Tuning a nanobody against the nucleoid-associated protein IPK74_07910

The target was the bacterial nucleoid-associated protein IPK74_07910: MPDIDLAELMRQAQQMQETMTMLQRALEQVTVEGSSGAGMVKVKATGGQRIVGIEIDPAALQEDRDMVQDLIVAAVNNALDRAREVAQERMSSMMPPGMLPPGMIPGL

The starting nanobody, numbered sequentially along its chain: QVQLVESGGGLVRTGGSLRLSCAASGSGLGFLNFKWYRQAPGLQREWIATIFFPGSIKYASSVEGRFTGSRENEETVYLYLNNLEPEDTAVYYCEVRDFVTGKAYWGQGTQVTVSS

Computed backbone of the complex, before any changes:
């Protein structure tokens, strides 16, 4: 093992860490949409697992309160599930197979 | 937003070599993975190599050992085609994907023709 260039290995590791940090921040710009009630509630989420918008069809607001709340919960969860799937796909596409570190994908 | 240009194709005899290049321009070019594909007449497009940011490379088994990729910088990659055979005749394409949108960008392709 004395033939390993430790300085070069550490430089490559630092570049990889900087790349991963940049990509994780870029996930916050990735957006997806989830929905429920055949589109009566639509929710926009980021690849960083943040909700950034909710759109409710006025027809949904004619339902009772419990129904509207259930539709919102379903749409939020659908949006967050889709965001996780897209984030995983984007991060996996940037790395050779098997090289993606644990914990780099929000929500996993 | 991203434009890709392949070059370096041509006519070469069996056993010959070529260097292909793919140059990207436009905005958002900071961490691109370049993929090389080829499409022979009448066949489906075939993946042949991925040049990952910052520089690791994976090859399809069909070309491993004969083709060598390299990255010159963030915007330009090469594919060295060695020991070419007639079955390597194809249009060679490069592709990148925008990380945020997932949109794929393709070059126009460069023709490689290997004569016996």
């Amino acid at each position: 093992m004395p033939d390993i260039d430790l300085a070069e290995l550490m430089r490559q590791a630092q570049q990889m860490q900087e790349t991963m940090t940049m990509l994780q921040r870029a996930l916050e710009q990735v957006t997806v949409e989830g929905s429920s009630g055949a589109g009566m509630v639509k929710v926009k989420a980021t690849g960083g697992q943040r909700i950034v918008g909710i759109e409710i069809d006025p027809a949904a607001l004619q339902e009772d309160r419990d129904m509207v709340q259930d539709l919102i919960v379903a749409a939020v969860n659908n949006a967050l599930d889709r965001a996780r799937e897209v984030a995983q796909e984007r991060m996996s596409s940037m790395m050779p197979p098997g090289m993606l570190p644990p914990g780099m994908i929000p929500g996993l | 937003q991203v434009q890709l240009v392949e070059s370096g194709g041509g006519l070469v005899r069996t056993g010959g070599s070529l260097r292909l290049s793919c140059a990207a321009s436009g905005s958002g070019l900071g961490f691109l993975n370049f993929k090389w594909y080829r499409q022979a007449p009448g066949l489906q497009r075939e993946w042949i190599a991925t040049i990952f940011f910052p520089g690791s490379i994976k090859y399809a088994s069909s070309v491993e050992g004969r083709f060598t990729g390299s990255r010159e910088n963030e915007e330009t990659v090469y594919l060295y085609l060695n020991n070419l055979e007639p079955e390597d005749t194809a249009v060679y394409y490069c592709e990148v994907r925008d990380f945020v949108t997932g949109k794929a960008y393709w070059g126009q392709g460069t023709q490689v023709t290997v004569s016996s």

All structures and binding outcomes here were computed, and none was measured.

The first round put Ser56→Phe into the binder, and predicted affinity held about level. In CDR2, the serine had only grazed the target's Pro96. The ring packed against that proline, but the added contact brought no clear gain, and the starting design was kept.

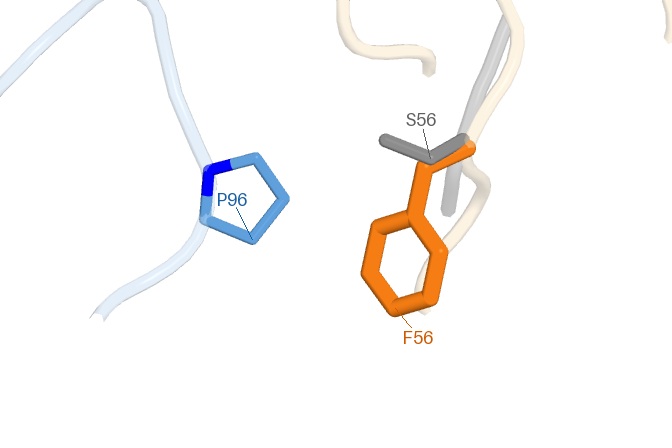
Ser56→Phe beside the target's Pro96, with the old side chain gray, the new one orange and target residues blue. Throughout, dashed lines are the polar contacts of just the one model drawn; the discussion ignores those that don't recur across predictions.

In the second round, Phe52→Glu greatly weakened predicted binding. This CDR2 ring had rested on Met95 and Pro96 in a target loop, and with glutamate the binder could not be placed reliably. A charge would probably be costly to bury against such nonpolar partners.

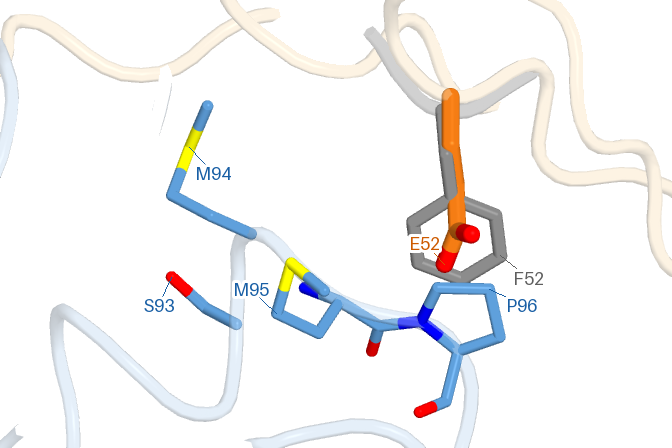
Phe52→Glu laid onto the earlier pose, near the target's Met94, Met95 and Pro96.

The third round paired Phe52→Tyr with Phe99→Leu, and the predicted effect was strongly unfavorable. Besides the Phe52 contacts, the pair put at stake the packing of Phe99, in CDR3, against the target's Leu23, Ala26, Leu27, Arg90, Met91 and Met94. No dependable pose emerged, and this round alone could not apportion the blame.

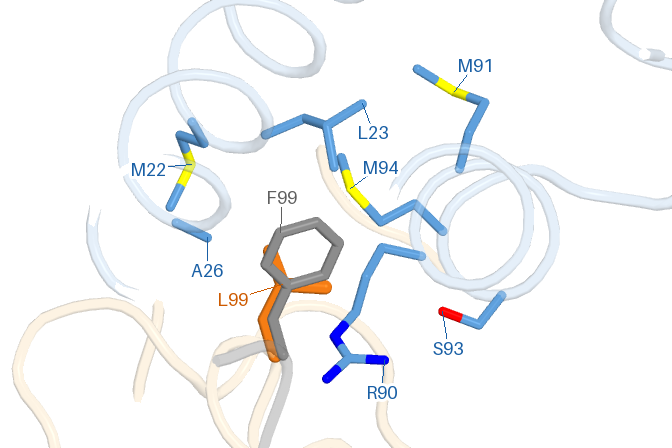
Phe99→Leu near the target's Leu23, Ala26, Arg90, Met91 and Met94.

Swapping in Phe99→Leu alone gave a stronger predicted binder, which became the best design so far. Leucine kept the backbone hydrogen bond to the target's Arg90 and the packing on Met94, but gave up the ring's other contacts. The pose shifted: the binder's Phe31 gained packing on the target's Arg25, Ala26 and Gln29, while its Phe53 and Val100 stopped packing on the target's Thr19 and Val30, respectively. The smaller side chain may have let the binder settle more comfortably. The result also pointed to Tyr52, with its added hydroxyl, as the likely trouble in the previous round.

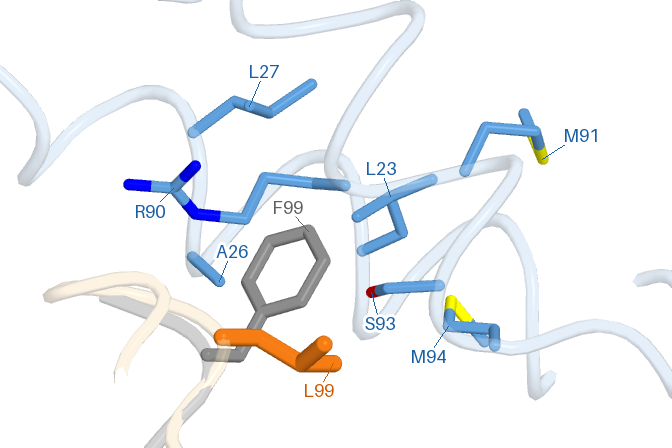
Phe99→Leu among the target's Leu23, Ala26, Leu27, Arg90, Met91 and Met94.

For Phe53→Leu, the prediction was a steep decline from the best design so far. This CDR2 residue had packed on the target's Met22 and made a backbone hydrogen bond to Thr19. With leucine, the pose became uncertain, suggesting that the helix called for a broad, flat ring rather than just any hydrophobic group.

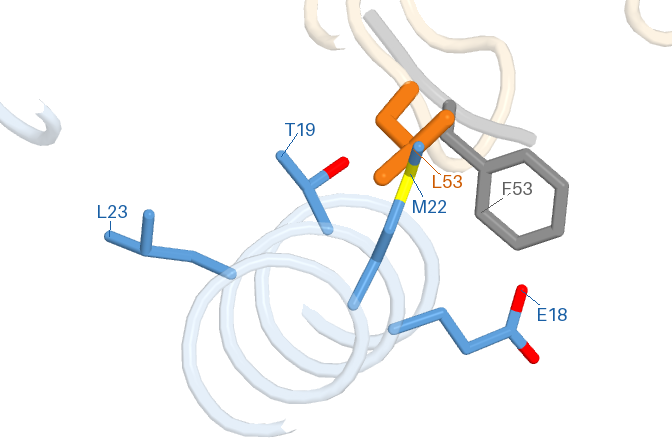
Phe53→Leu laid onto the earlier pose, near the target's Thr19 and Met22.

After Phe31→Trp and Asp98→Phe, predicted affinity was much lower. Phe31, in CDR1, had lain against the target's Arg25, Ala26 and Gln29, whereas Asp98, in CDR3, had made no lasting contact. The variant had no trustworthy pose. Tryptophan might have crowded the helix, or the loss of aspartate might have altered CDR3.

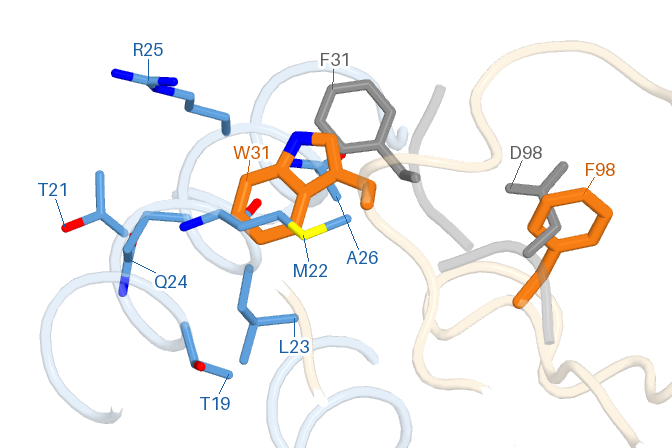
Phe31→Trp and Asp98→Phe laid onto the earlier pose, with the target's Met22, Arg25 and Ala26.

When Phe52→Ala was introduced, predicted affinity fell sharply. In the shifted pose, the ring had bridged the target's Thr19, Met94 and Met95, and alanine held none of them. The binder's Asn33 gained a hydrogen bond to the target's Ser93 backbone, but its Phe31 lost the target's Gln29 and its Thr101 lost a backbone bond to the target's Arg90. Taken with the glutamate and tyrosine variants, this suggested a site needing both bulk and a wholly nonpolar side chain.

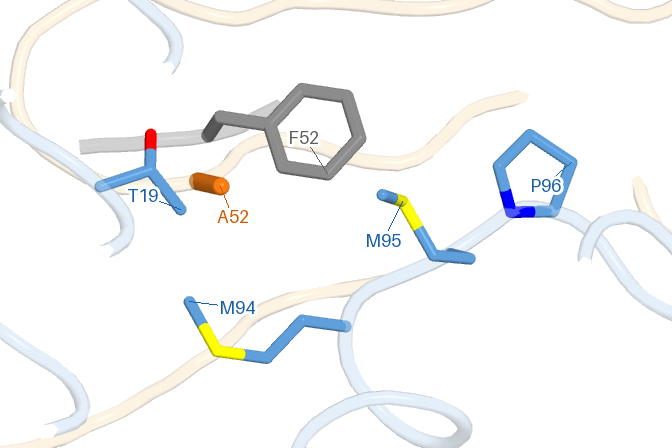
Phe52→Ala near the target's Thr19, Met94, Met95 and Pro96.

Leu99→Gln severely weakened predicted binding. Leucine had packed on the target's Met94 while its backbone bonded to Arg90, and the variant could not be docked with any certainty. Glutamine is similar in size, so its polar amide was the likely liability beside the methionine.

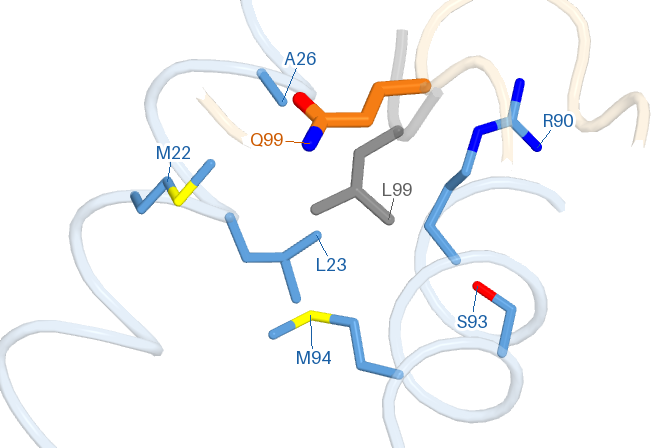
Leu99→Gln laid onto the earlier pose, near the target's Leu23, Arg90 and Met94.

The next round combined Lys35→Arg, Ser56→Asn and Val100→Ile, with a strongly unfavorable predicted effect. The binder's Lys35 had hydrogen-bonded to the backbone of the target's Ser93 and Met95. Its Ser56 had touched the target's Gln15, and its Val100 had packed on the target's Ala26 and Gln29 and made a backbone bond to Arg90. Each replacement was conservative but larger, so crowding was plausible, though without a reliable pose no culprit could be identified.

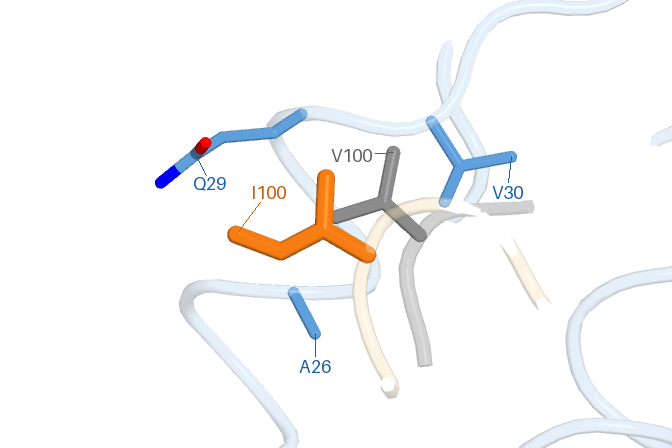
Val100→Ile beside the target's Ala26, Gln29 and Val30.

Swapping in Asn33→Gly and Phe53→Ser left a far weaker predicted binder with no well-defined pose. Asn33, in CDR1, had packed on the target's Met94, and Phe53 on its Met22. Both mutations stripped away surface that had covered a methionine, and either could have been responsible.

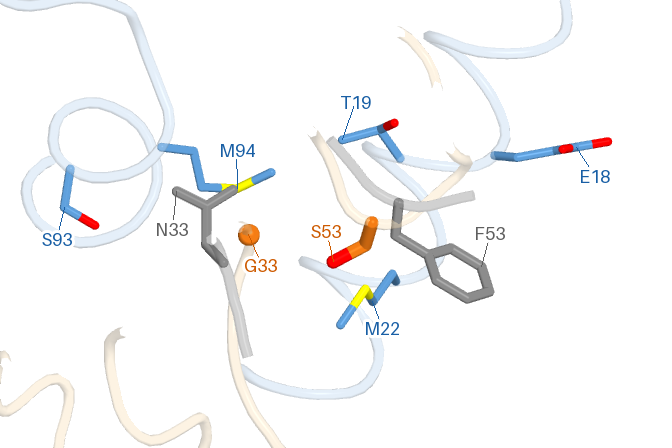
Asn33→Gly and Phe53→Ser laid onto the earlier pose, near the target's Thr19, Met22 and Met94.

For Phe31→Tyr, Lys58→Met and Arg97→Leu together, the prediction was an improvement, and all three were carried forward. Tyr31 kept the packing on the target's Arg25 and Ala26 and hydrogen-bonded to Gln29. In CDR2, Met58 extended the lysine's contact with the target's Pro96 to Met95 and Met99. In CDR3, Leu97 gave up a salt bridge with the target's Glu89, stayed on Ser93 and reached Met94. The binder's Thr101 lost its backbone bond to the target's Arg90. Trading charges for nonpolar groups plausibly suited this methionine-rich stretch, though the round isolated no single mutation.

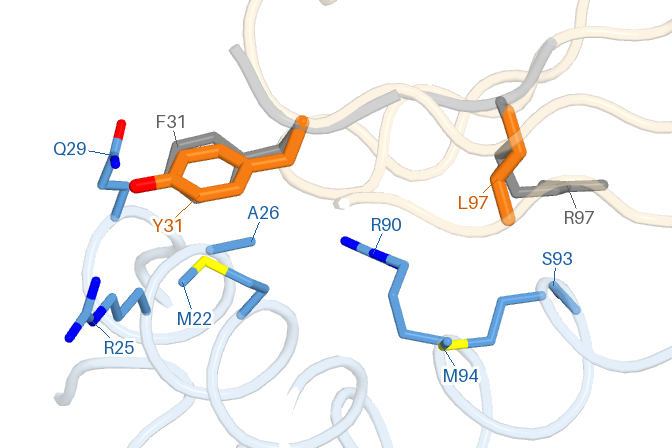
Phe31→Tyr and Arg97→Leu with the target's Arg25, Ala26, Gln29, Ser93 and Met94.

After Ser56→Ala and Leu99→Gln, predicted affinity was lower. Ala56 lost the serine's hydrogen bond to the target's Thr19, but packed on Gln15 and Met16. Gln99 kept the backbone bond to the target's Arg90 and the contact with Met94, but no longer packed on Arg90. The binder's Asn33 also lost a bond to the target's Met94 backbone, and small gains elsewhere did not compensate. Glutamine at binder position 99 had now accompanied a decline twice, although the alanine may have contributed here.

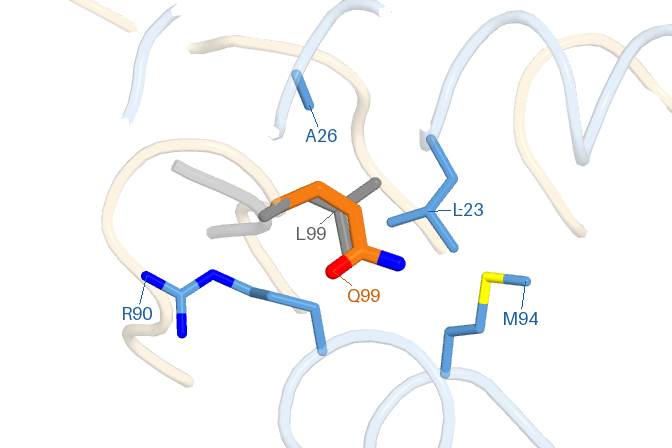
Leu99→Gln among the target's Leu23, Ala26, Arg90 and Met94.

When Tyr31→Phe was put into the binder, predicted affinity held about steady, and tyrosine was retained. The ring still packed on the target's Arg25 and Ala26, losing only the hydrogen bond to Gln29. That bond therefore seemed to matter little, and the earlier three-mutation gain probably came from Met58, Leu97 or both.

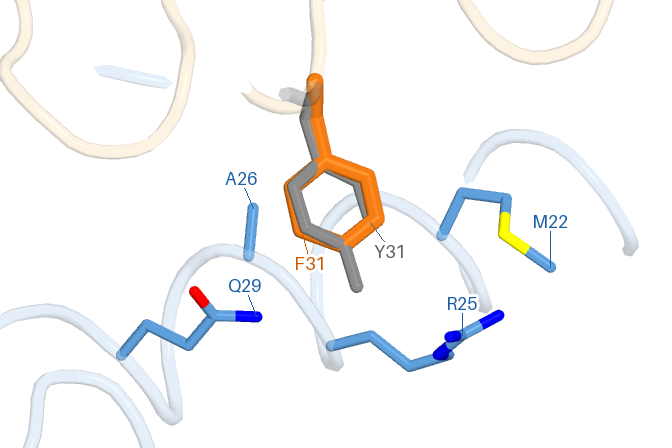
Tyr31→Phe beside the target's Met22, Arg25, Ala26 and Gln29.

Asn33→Leu weakened predicted binding. Leucine still packed on the target's Met94 but could not reproduce the asparagine's hydrogen bond to its backbone. The binder's Tyr31 gained contact with the target's Met22, but its Tyr31 and Ser56 lost their bonds to the target's Gln29 and Thr19, and its Met58 left the target's Met95. These scattered losses suggested that leucine's shape had unsettled the fit.

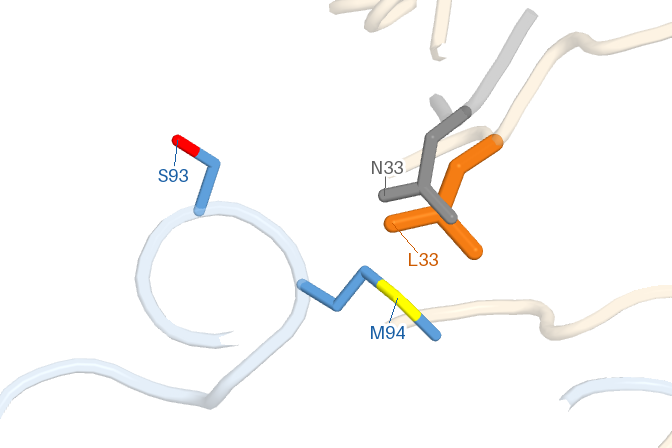
Asn33→Leu beside the target's Ser93 and Met94.

The pairing of Asn33→Ile with Ser56→Phe had a favorable predicted effect, and this variant became the best design so far. Like leucine, Ile33 packed on the target's Met94 without a hydrogen bond, so that bond was not essential. Phe56 exchanged the serine's bond to the target's Thr19 for packing on Gln15 and Met16. The binder's Tyr31, Lys35 and Phe53 gained packing on the target's Met22, Met94 and Thr19, respectively. Phe56 had been neutral beside the target's Pro96 in the first round, but now faced a helix. That new setting, isoleucine's different branching, or both could explain the gain.

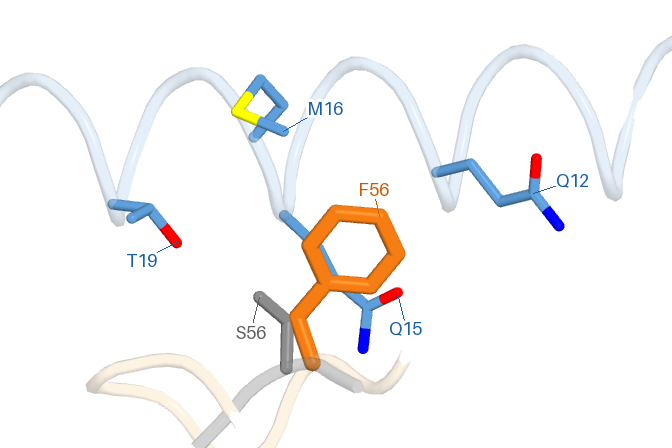
Ser56→Phe beside the target's Gln12, Gln15, Met16 and Thr19.

Swapping in Phe56→Arg, Met58→Ile and Gly102→Asn gave a weaker predicted binder. Arg56 still packed on the target's Gln15 and Met16, and Ile58 on its Pro96 and Met99. In CDR3, where glycine had scarcely reached the target's Arg90, Asn102 packed on Glu89 and Arg90 and hydrogen-bonded to Glu89 and Ser93. The binder's Ile33 gained the target's Met22, while its Phe53 lost the target's Thr19 and its Thr101 lost a regained backbone bond to the target's Arg90. The contacts did not clearly explain the decline.

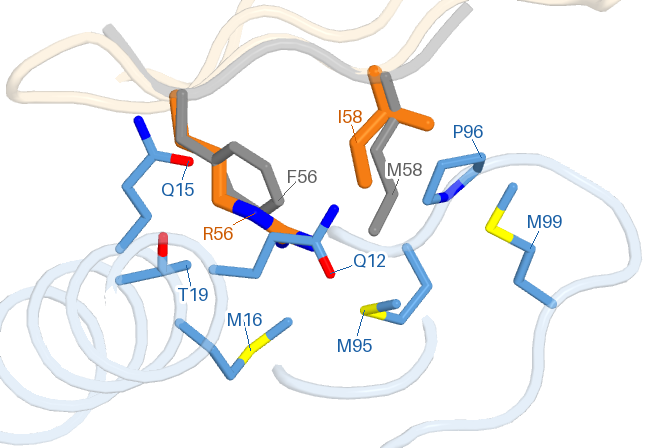
Phe56→Arg and Met58→Ile with the target's Gln15, Met16, Pro96 and Met99.

The best design overall carried Phe31→Tyr, Asn33→Ile, Ser56→Phe, Lys58→Met, Arg97→Leu and Phe99→Leu. It had a confidently modelled interface and was predicted to bind far better than the starting nanobody.

Its sequence was: QVQLVESGGGLVRTGGSLRLSCAASGSGLGYLIFKWYRQAPGLQREWIATIFFPGFIMYASSVEGRFTGSRENEETVYLYLNNLEPEDTAVYYCEVLDLVTGKAYWGQGTQVTVSS

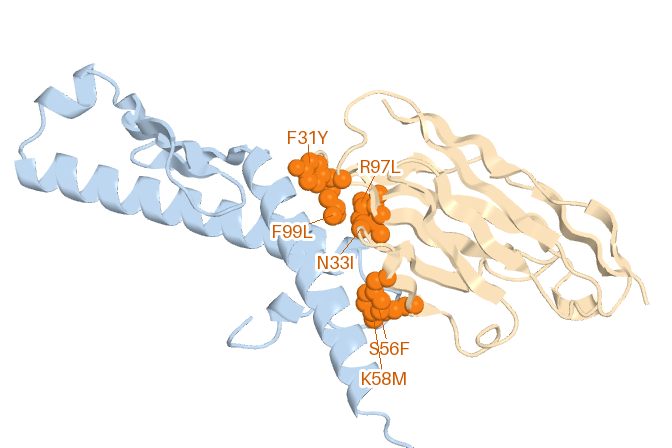
The final complex, with the target pale blue, the binder pale orange and side chains that differ from the start as orange spheres.

The predictions favored a largely nonpolar binder surface spanning the target's helix from Gln15 to Gln29 and its stretch from Arg90 to Met99. Along that helix, they favored binder rings: Phe53 on Thr19 and Met22, Phe or Tyr at 31 on Arg25 and Ala26, and Phe56, supported only alongside Ile33, on Gln15 and Met16. The binder's Phe52 linked the two regions and accepted none of the replacements tried. Its Ile33, Leu97 and Leu99 gathered around the target's Met94, while its Met58 and framework Trp47 covered the target's Pro96 and Met99. Polar anchoring came mainly through backbones, from the binder's Lys35 to the target's Ser93 and Met95 main chain, and from the binder's main chain at 99 to 101 to the target's Arg90.

The predictions disfavored charge or lost bulk at binder position 52, and probably a hydroxyl there too. They also disfavored losing the ring at 53, glutamine or the original phenylalanine at 99, and leucine at 33. Extra side-chain hydrogen bonds offered no dependable predicted gain, and well-fitted hydrophobic packing appeared to matter more.